# Shaping a nanobody against an actinomycete toxin

The target is a toxin from Actinomycetes, or possibly one domain of it. Its site spans helix, strands and loops, mixing aromatic side chains with glycines and charged residues.

Target sequence: MDRIEREILIEAPIARVWTLVTRPGWWIGDGDPSVHTFTEKDGHVVVHDPKYGDFPIHPAGSDEPRYVAYRSPWAGASTLVEFFLSESGAGTLLRVVESGFDSLELSDTERGEAVDGNTKGWEAQMAHAKRLTE

Starting nanobody: QVQLQESGGGSVQAGGSLRLSCVASGSIFRIIVTDWYRQAPGKQRELVAGINSNGNTRYGDFVKGRFTISRDNAKNTVYLQMDSLKPEDTAVYYCAAIRRAGPPGYYTYWGHGTQVTVSS

Co-folded model of the target and the binder:
């Protein structure tokens, strides 16, 4: 399956989680999106990470405060990254879905590595989201 | 897969200079960060310097202008020029490269390290 789905319960109000996930490219880097700077382009934002470099991030839809999506860059292509938020008691259930790996120009082996690597990356970044918002 | 080979280590007197090289081979077109780390006996591995694909550089606080990282893209090589060396710079120096899969997925590859020994 060319799809990653991860979910975490965050013990914070949905508005606080929404503030994080609407920050373009918050999942880029080592868990501190406050280091990012931004250049606005026509129809998208370039996220500048001082370590990892530049990432063009294209908005792909939103429905505040429940949903926001972006096209996340790969070499010459992109995947779709979707964030879903719902209230769970006093907290927020945050779910990420990344899809479109089959549209990348990768061998079967490279695509498997990409899915495996991004799965681990999302586990880490979802834990960071919890830390940053609680 | 990425392979990294460090060279240029050795022994020097305090105040001397060394130039380390890190040559990358394999699937190198997606390398977005190259760093030098060092580890002295009994200490944690620490960042010495890094350079990204935009040419932006980063240095550990202890460097204080003594070291310079640079890149030669034609040779797939990253250099660490180390000047004004001190005995406390004695360590194994490791090259690390980060290959981008796509955020948030990154692959880090490590070299075997090269010994730098600075005598008084």
């Amino acid at each position: 399956m060319d799809r990653i789905e991860r979910e975490i319960l965050i013990e914070a109000p949905i508005a606080r989680v929404w503030t994080l996930v609407t920050r373009p490219g918050w999942w880029i880097g080592d868990g501190d999106p406050s280091v990012h700077t931004f250049t606005e382009k026509d129809g998208h934002v370039v996220v500048h990470d001082p370590k990892y470099g530049d990432f063009p991030i294209h908005p792909a839809g939103s429905d505040e405060p429940r949903y926001v999506a972006y096209r996340s860059p790969w070499a010459g292509a992109s995947t779709l990254v979707e964030f879903f938020l719902s209230e769970s008691g006093a907290g927020t259930l945050l779910r990420v879905v990344e899809s479109g790996f089959d549209s990348l120009e990768l061998s079967d082996t490279e695509r498997g590595e990409a899915v495996d690597g991004n799965t681990k990356g999302w586990e880490a970044q979802m834990a960071h989201a919890k830390r940053l918002t609680e | 897969q990425v392979q990294l080979q460090e060279s240029g280590g050795g022994s020097v007197q305090a105040g001397g200079s060394l130039r380390l090289s890190c040559v990358a081979s394999g699937s190198i077109f997606r390398i977005i960060v190259t760093d030098w780390y060092r580890q002295a006996p009994g200490k944690q591995r620490e960042l010495v310097a890094g350079i990204n694909s935009n040419g932006n550089t980063r240095y550990g606080d202890f460097v204080k202008g003594r070291f310079t990282i640079s890149r030669d893209n034609a040779k797939n090589t990253v250099y660490l020029q180390m000047d004004s060396l001190k005995p406390e710079d004695t360590a194994v120096y490791y090259c690390a490269a980060i290959r981008r899969a796509g955020p948030p997925g990154y692959y880090t590859y490590w070299g075997h390290g090269t010994q730098v020994t600075v005598s008084s």

All structures and binding effects here come from computation, and none has been measured in a laboratory. Numbering is sequential along each chain and follows no antibody scheme. Residues belong to the nanobody unless marked as the target's, and CDR1, CDR2 and CDR3 are its binding loops.

## 1. Position 32

What does glutamate in place of Ile32 do in CDR1? The design ranks worse, so the start remains the running best. Isoleucine rests against target Tyr52, which glutamate only grazes, and several CDR3 contacts disappear. A carboxylate probably suits this aromatic ring less well than a hydrocarbon does.

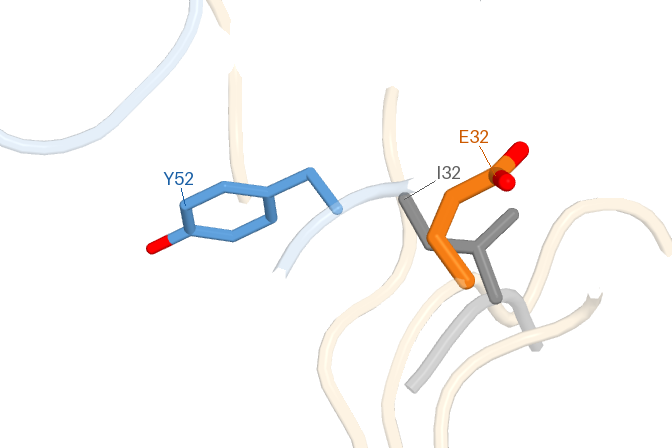
Glutamate (orange) in place of Ile32 (gray), with target Tyr52 (blue). Here and below, any dashes link polar atoms that lie close in one sampled model; some don't hold up in repeat predictions, and the text doesn't count them.

## 2. Positions 35 and 100

How about histidine in place of Asp35, with asparagine in place of Arg100? The predicted loss is large. Beforehand, Asp35 in CDR1 brushes target Lys51 and Arg100 in CDR3 lies against target Phe55. The mutant cannot be placed reliably on the target, so there are no new contacts to explain the result.

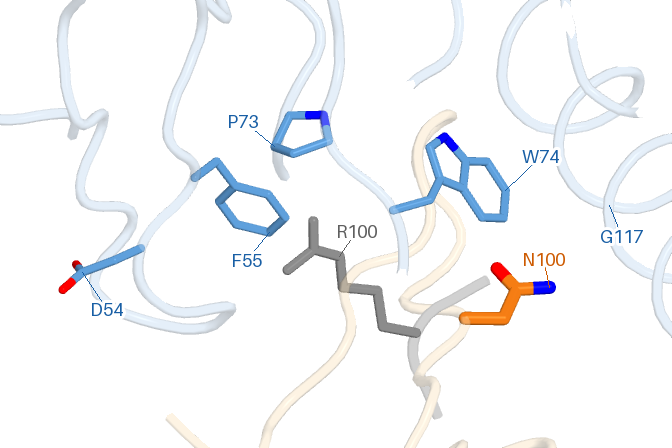
Asparagine in place of Arg100, with target Asp54, Phe55 and Trp74.

## 3. Position 56

What follows from aspartate in place of Asn56, in CDR2? The design ranks better and becomes the running best. Asparagine only skims target Pro50, whereas aspartate hydrogen-bonds to target His48. The charged group is a good acceptor, which may explain the gain.

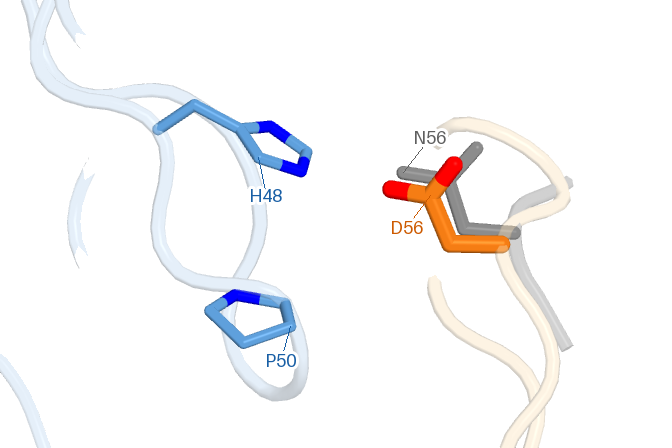
Aspartate in place of Asn56, with target His48 and Pro50.

## 4. Positions 30 and 100

What happens with glycine in place of Arg30 and asparagine in place of Arg100? The predicted effect is positive, and both are carried forward. Position 30 in CDR1 gives up a faint contact with target Leu106. Arg100 has no stable partner by this stage, and asparagine just reaches target Phe55. Elsewhere, Tyr106 gains a hydrogen bond to the backbone of target Gly29, so the benefit may be indirect. Neither mutation can be credited alone.

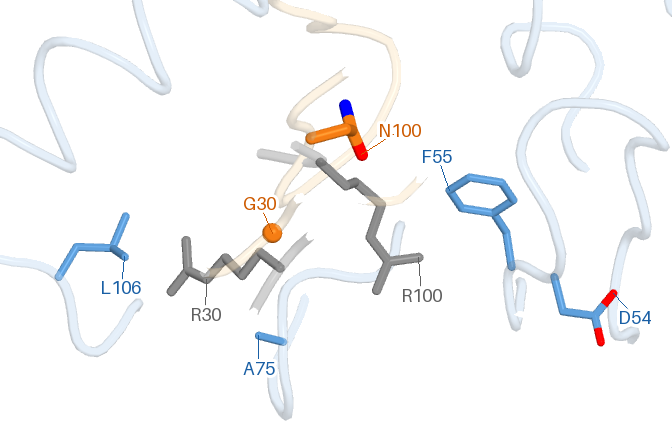
Glycine in place of Arg30 and asparagine in place of Arg100, with target Phe55 and Leu106.

## 5. Position 106

How does arginine in place of Tyr106 fare in CDR3? It is predicted to be harmful. Arginine preserves the hydrogen bond to target Gly29 and the contact with target Tyr52, but Pro103 parts from target Ile28, Phe55 and Pro73. The tyrosine ring may help position the rest of the loop.

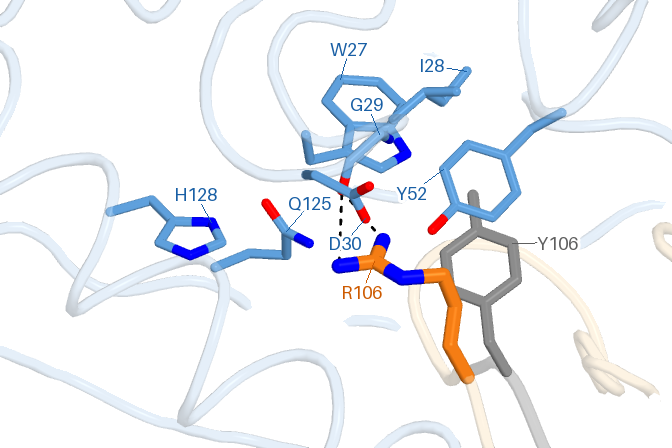
Arginine in place of Tyr106, with target Ile28, Gly29 and Tyr52.

## 6. Positions 103 and 104

What if CDR3 carries valine in place of Pro103 and isoleucine in place of Pro104? The design ranks far worse. The new side chains meet the same target residues, including Trp27, Phe55 and Trp122, but position 103 loses its backbone hydrogen bond to target Asn118. Proline restricts the backbone, so the original pair probably supplies loop shape as well as nonpolar surface.

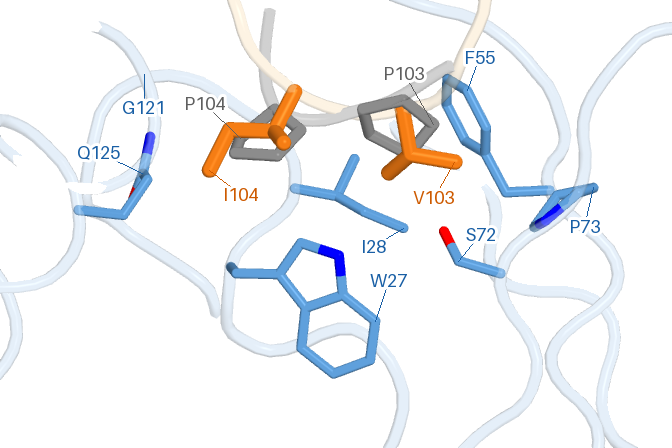
Valine in place of Pro103 and isoleucine in place of Pro104, with target Trp27, Phe55 and Gln125.

## 7. Positions 98 and 99

What comes of leucine in place of Ile98 and glutamate in place of Arg99? These CDR3 mutations bring a predicted loss. Leucine still meets target Tyr52, but the salt bridge from Arg99 to target Glu113 disappears. Reversing the charge near an acidic residue is the likelier cause, though it is not tested alone.

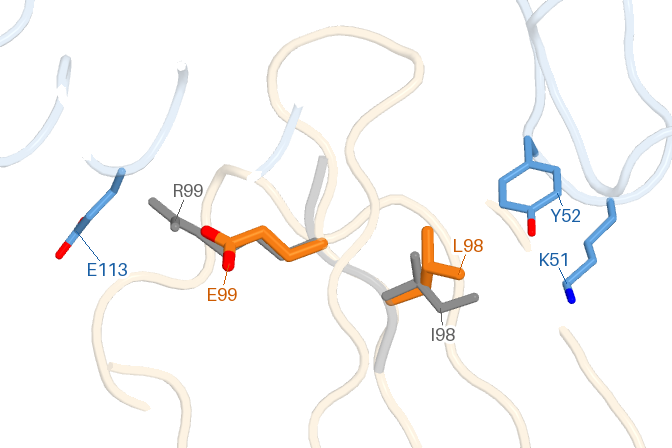
Leucine in place of Ile98 and glutamate in place of Arg99, with target Tyr52 and Glu113.

## 8. Positions 52 and 103

How does serine in place of Asn52 combine with leucine in place of Pro103? The predicted effect is strongly negative. In CDR2, the shorter serine loses asparagine's hydrogen bonds to the backbone of target Pro50 and Lys51. Leucine retains only target Phe55 from proline's broad contact patch, and the bond to target Asn118 goes too. Either loss could matter.

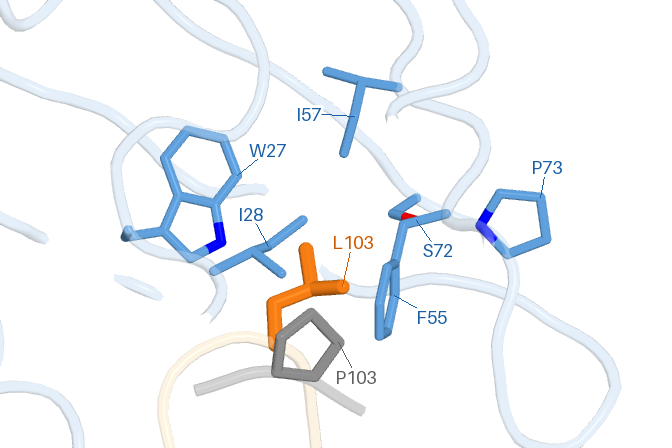
Leucine in place of Pro103, with target Trp27, Ile28, Phe55 and Pro73.

## 9. Positions 102 and 104

What about threonine in place of Gly102 and valine in place of Pro104? The design ranks worse. Threonine reaches target Trp27, whereas glycine makes only light contacts. Valine, however, leaves proline's seat against target Trp27, Gly121 and Trp122, and the nanobody shifts on the target. A reshaped CDR3 tip may be responsible.

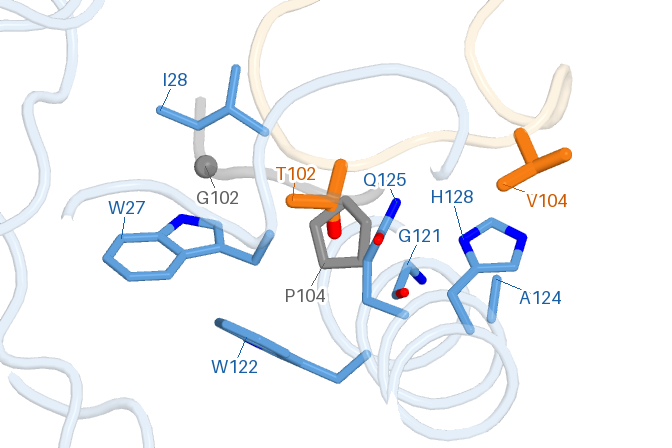
Threonine in place of Gly102 and valine in place of Pro104, with target Trp27, Trp122 and Gln125 and the old binder overlaid on the new pose.

## 10. Positions 34 and 100

Where do methionine in place of Thr34 and leucine in place of Asn100 lead? The pair is predicted to be harmless, ranking about level with the running best, which stays. Position 34 in CDR1 has no lasting target contact either way. Leucine sits more fully against target Phe55 while Pro103 loses target Trp27, and these changes may cancel.

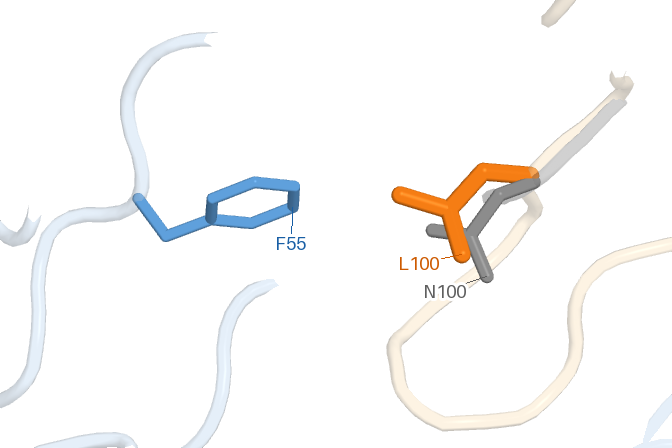
Leucine in place of Asn100, with target Phe55.

## 11. Positions 58 and 105

What is the effect of alanine in place of Arg58 and serine in place of Gly105? It is a large predicted loss. Alanine gives up arginine's contact from CDR2 to target Lys51. Serine keeps the backbone hydrogen bond to target Asn118, adds a side-chain bond and presses against target Gly117, while Val33 and Pro103 each shed a contact. A side chain this near the helix may displace the loop, but the mutations cannot be separated.

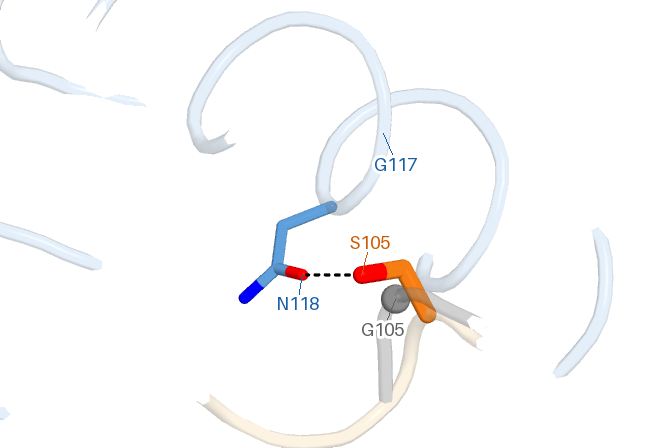
Serine in place of Gly105, with target Gly117 and Asn118.

## 12. Positions 102 and 105

How does CDR3 respond to valine in place of Gly102 and leucine in place of Gly105? The design ranks far worse. Valine meets target Trp74 and leucine meets target Gly117, but position 105 loses its backbone bond to target Asn118, and Pro103 leaves target Trp27 and Pro73. Glycine's small size and backbone freedom may be what lets the loop settle.

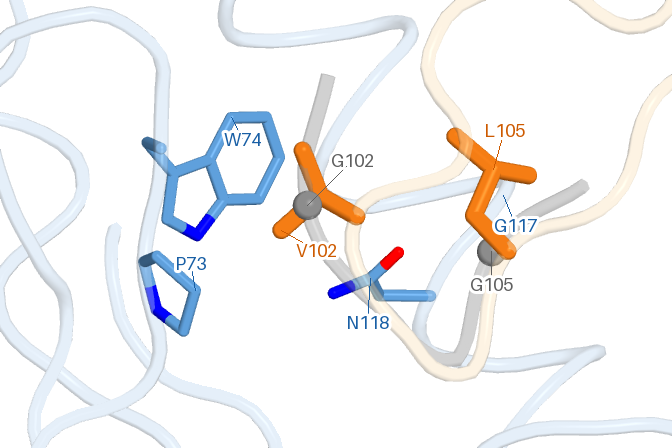
Valine in place of Gly102 and leucine in place of Gly105, with target Trp74, Gly117 and Asn118.

## 13. Positions 104 and 107

What does arginine in place of both Pro104 and Tyr107 do? The predicted effect is negative. Arg104 keeps some of proline's contacts but misses target Asn118 and Trp122. Tyr107 hydrogen-bonds to target Asp116 and covers target Gly117, whereas Arg107 finds no stable partner. Flexible, charged chains probably fit this helix less well than rings.

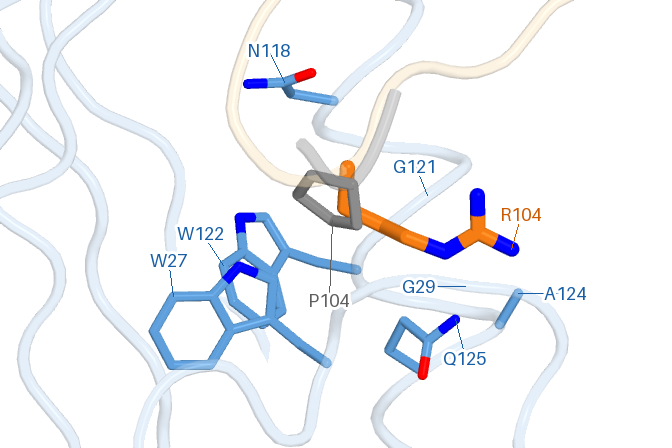
Arginine in place of Pro104, with target Trp27, Gly121, Trp122 and Gln125.

## 14. Positions 56 and 58

What happens to CDR2 with asparagine in place of Asp56 and glycine in place of Arg58? The pair is predicted to be very harmful. Position 56 makes only light contacts before and after, although this undoes the helpful mutation of design 3. Glycine loses the contact with target Lys51, as alanine does in design 11, suggesting that Arg58 is useful despite their like charges.

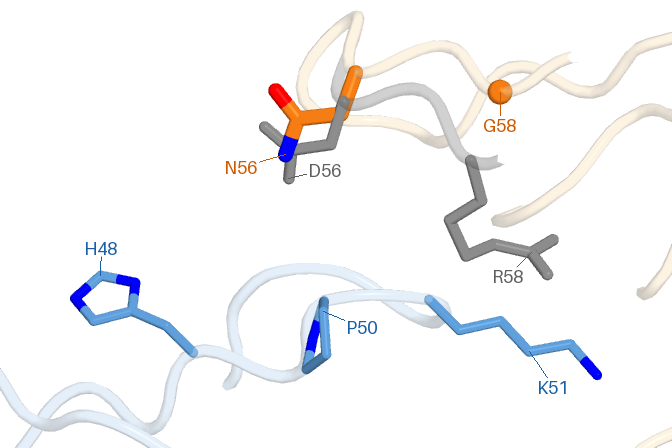
Asparagine in place of Asp56 and glycine in place of Arg58, with target His48, Pro50 and Lys51.

## 15. Positions 34 and 101

How about methionine in place of Thr34, with valine in place of Ala101? The result is a predicted gain and a new running best. Position 34 still has no lasting target contact. In CDR3, valine trades alanine's contact with target Trp74 for target Ala114, and its backbone bonds to target Asn118. Pro103 exchanges target Ile28 and Phe55 for target Trp74, Val81 and Glu98. This reseating plausibly explains the gain, though neither mutation is tested alone.

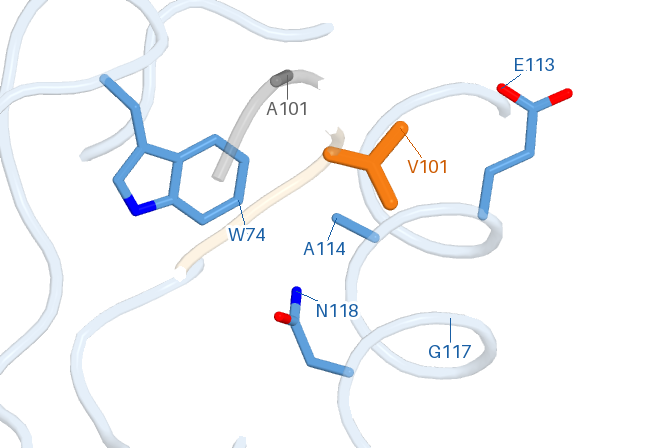
Valine in place of Ala101, with target Trp74, Ala114 and Asn118.

## 16. Positions 56 and 105

What follows from leucine in place of Asp56 and histidine in place of Gly105? The design ranks far worse. Leucine rests on target Pro50, which aspartate only brushes, and histidine bonds to the backbone of target Gly117. However, positions 101 and 105 both lose their backbone bonds to target Asn118. Bulk at 105 again seems disruptive, and removing the aspartate may add to the cost.

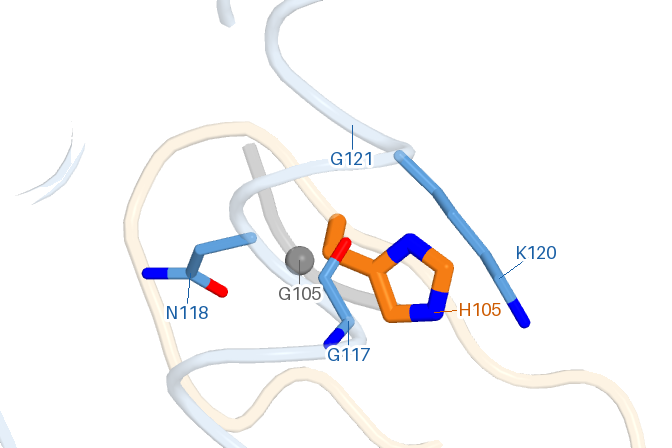
Histidine in place of Gly105, with target Gly117 and Asn118.

## 17. Position 32

How does threonine in place of Ile32 fare? The predicted loss is large. Threonine is branched like isoleucine but smaller and polar, and it hardly reaches target Tyr52. CDR3 also rearranges, with Val101 losing its bond to target Asn118. Together with design 1, this suggests that position 32 needs nonpolar bulk.

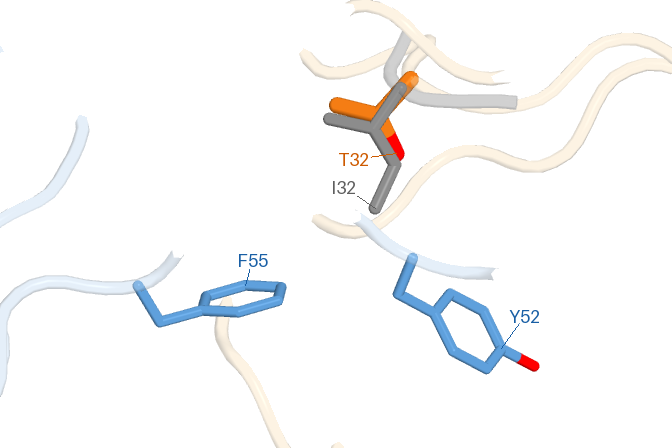
Threonine in place of Ile32, with target Tyr52 and Phe55.

## The overall best

Design 15 is the overall best. It ranks far better than the start, and its interface is predicted with confidence. It carries glycine in place of Arg30, methionine in place of Thr34, aspartate in place of Asn56, asparagine in place of Arg100 and valine in place of Ala101.

Final sequence: QVQLQESGGGSVQAGGSLRLSCVASGSIFGIIVMDWYRQAPGKQRELVAGINSNGDTRYGDFVKGRFTISRDNAKNTVYLQMDSLKPEDTAVYYCAAIRNVGPPGYYTYWGHGTQVTVSS

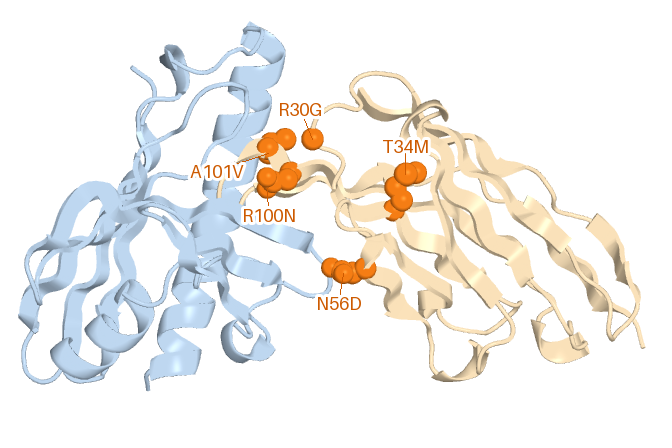
The final complex, with the target pale blue, the binder pale orange and side chains that differ from the start as orange spheres.

## What this target wants from a binder

The predictions favor nonpolar cover for target Tyr52, supplied by Ile32, Val33, Ile98 and Tyr106. In CDR2, they favor Asn52 bonding to the target backbone, aspartate at 56 near target His48, and the long Arg58 alongside target Lys51.

In CDR3, they favor a compact tip, with glycine at 102, Pro103 and Pro104 against the target's tryptophans, and the backbones of Val101 and Gly105 bonding to target Asn118. Along the same helix, Arg99 pairs with target Glu113 and the Tyr107 ring covers target Gly117.

They disfavor polar replacements at 32 and arginine at 106. Paired mutations also argue, less directly, against replacing either proline, adding side chains at 102 or 105, shortening Arg58 or reversing the charge at 99. In these models, an extra contact seldom makes up for disturbing the loop's backbone bonds to the target.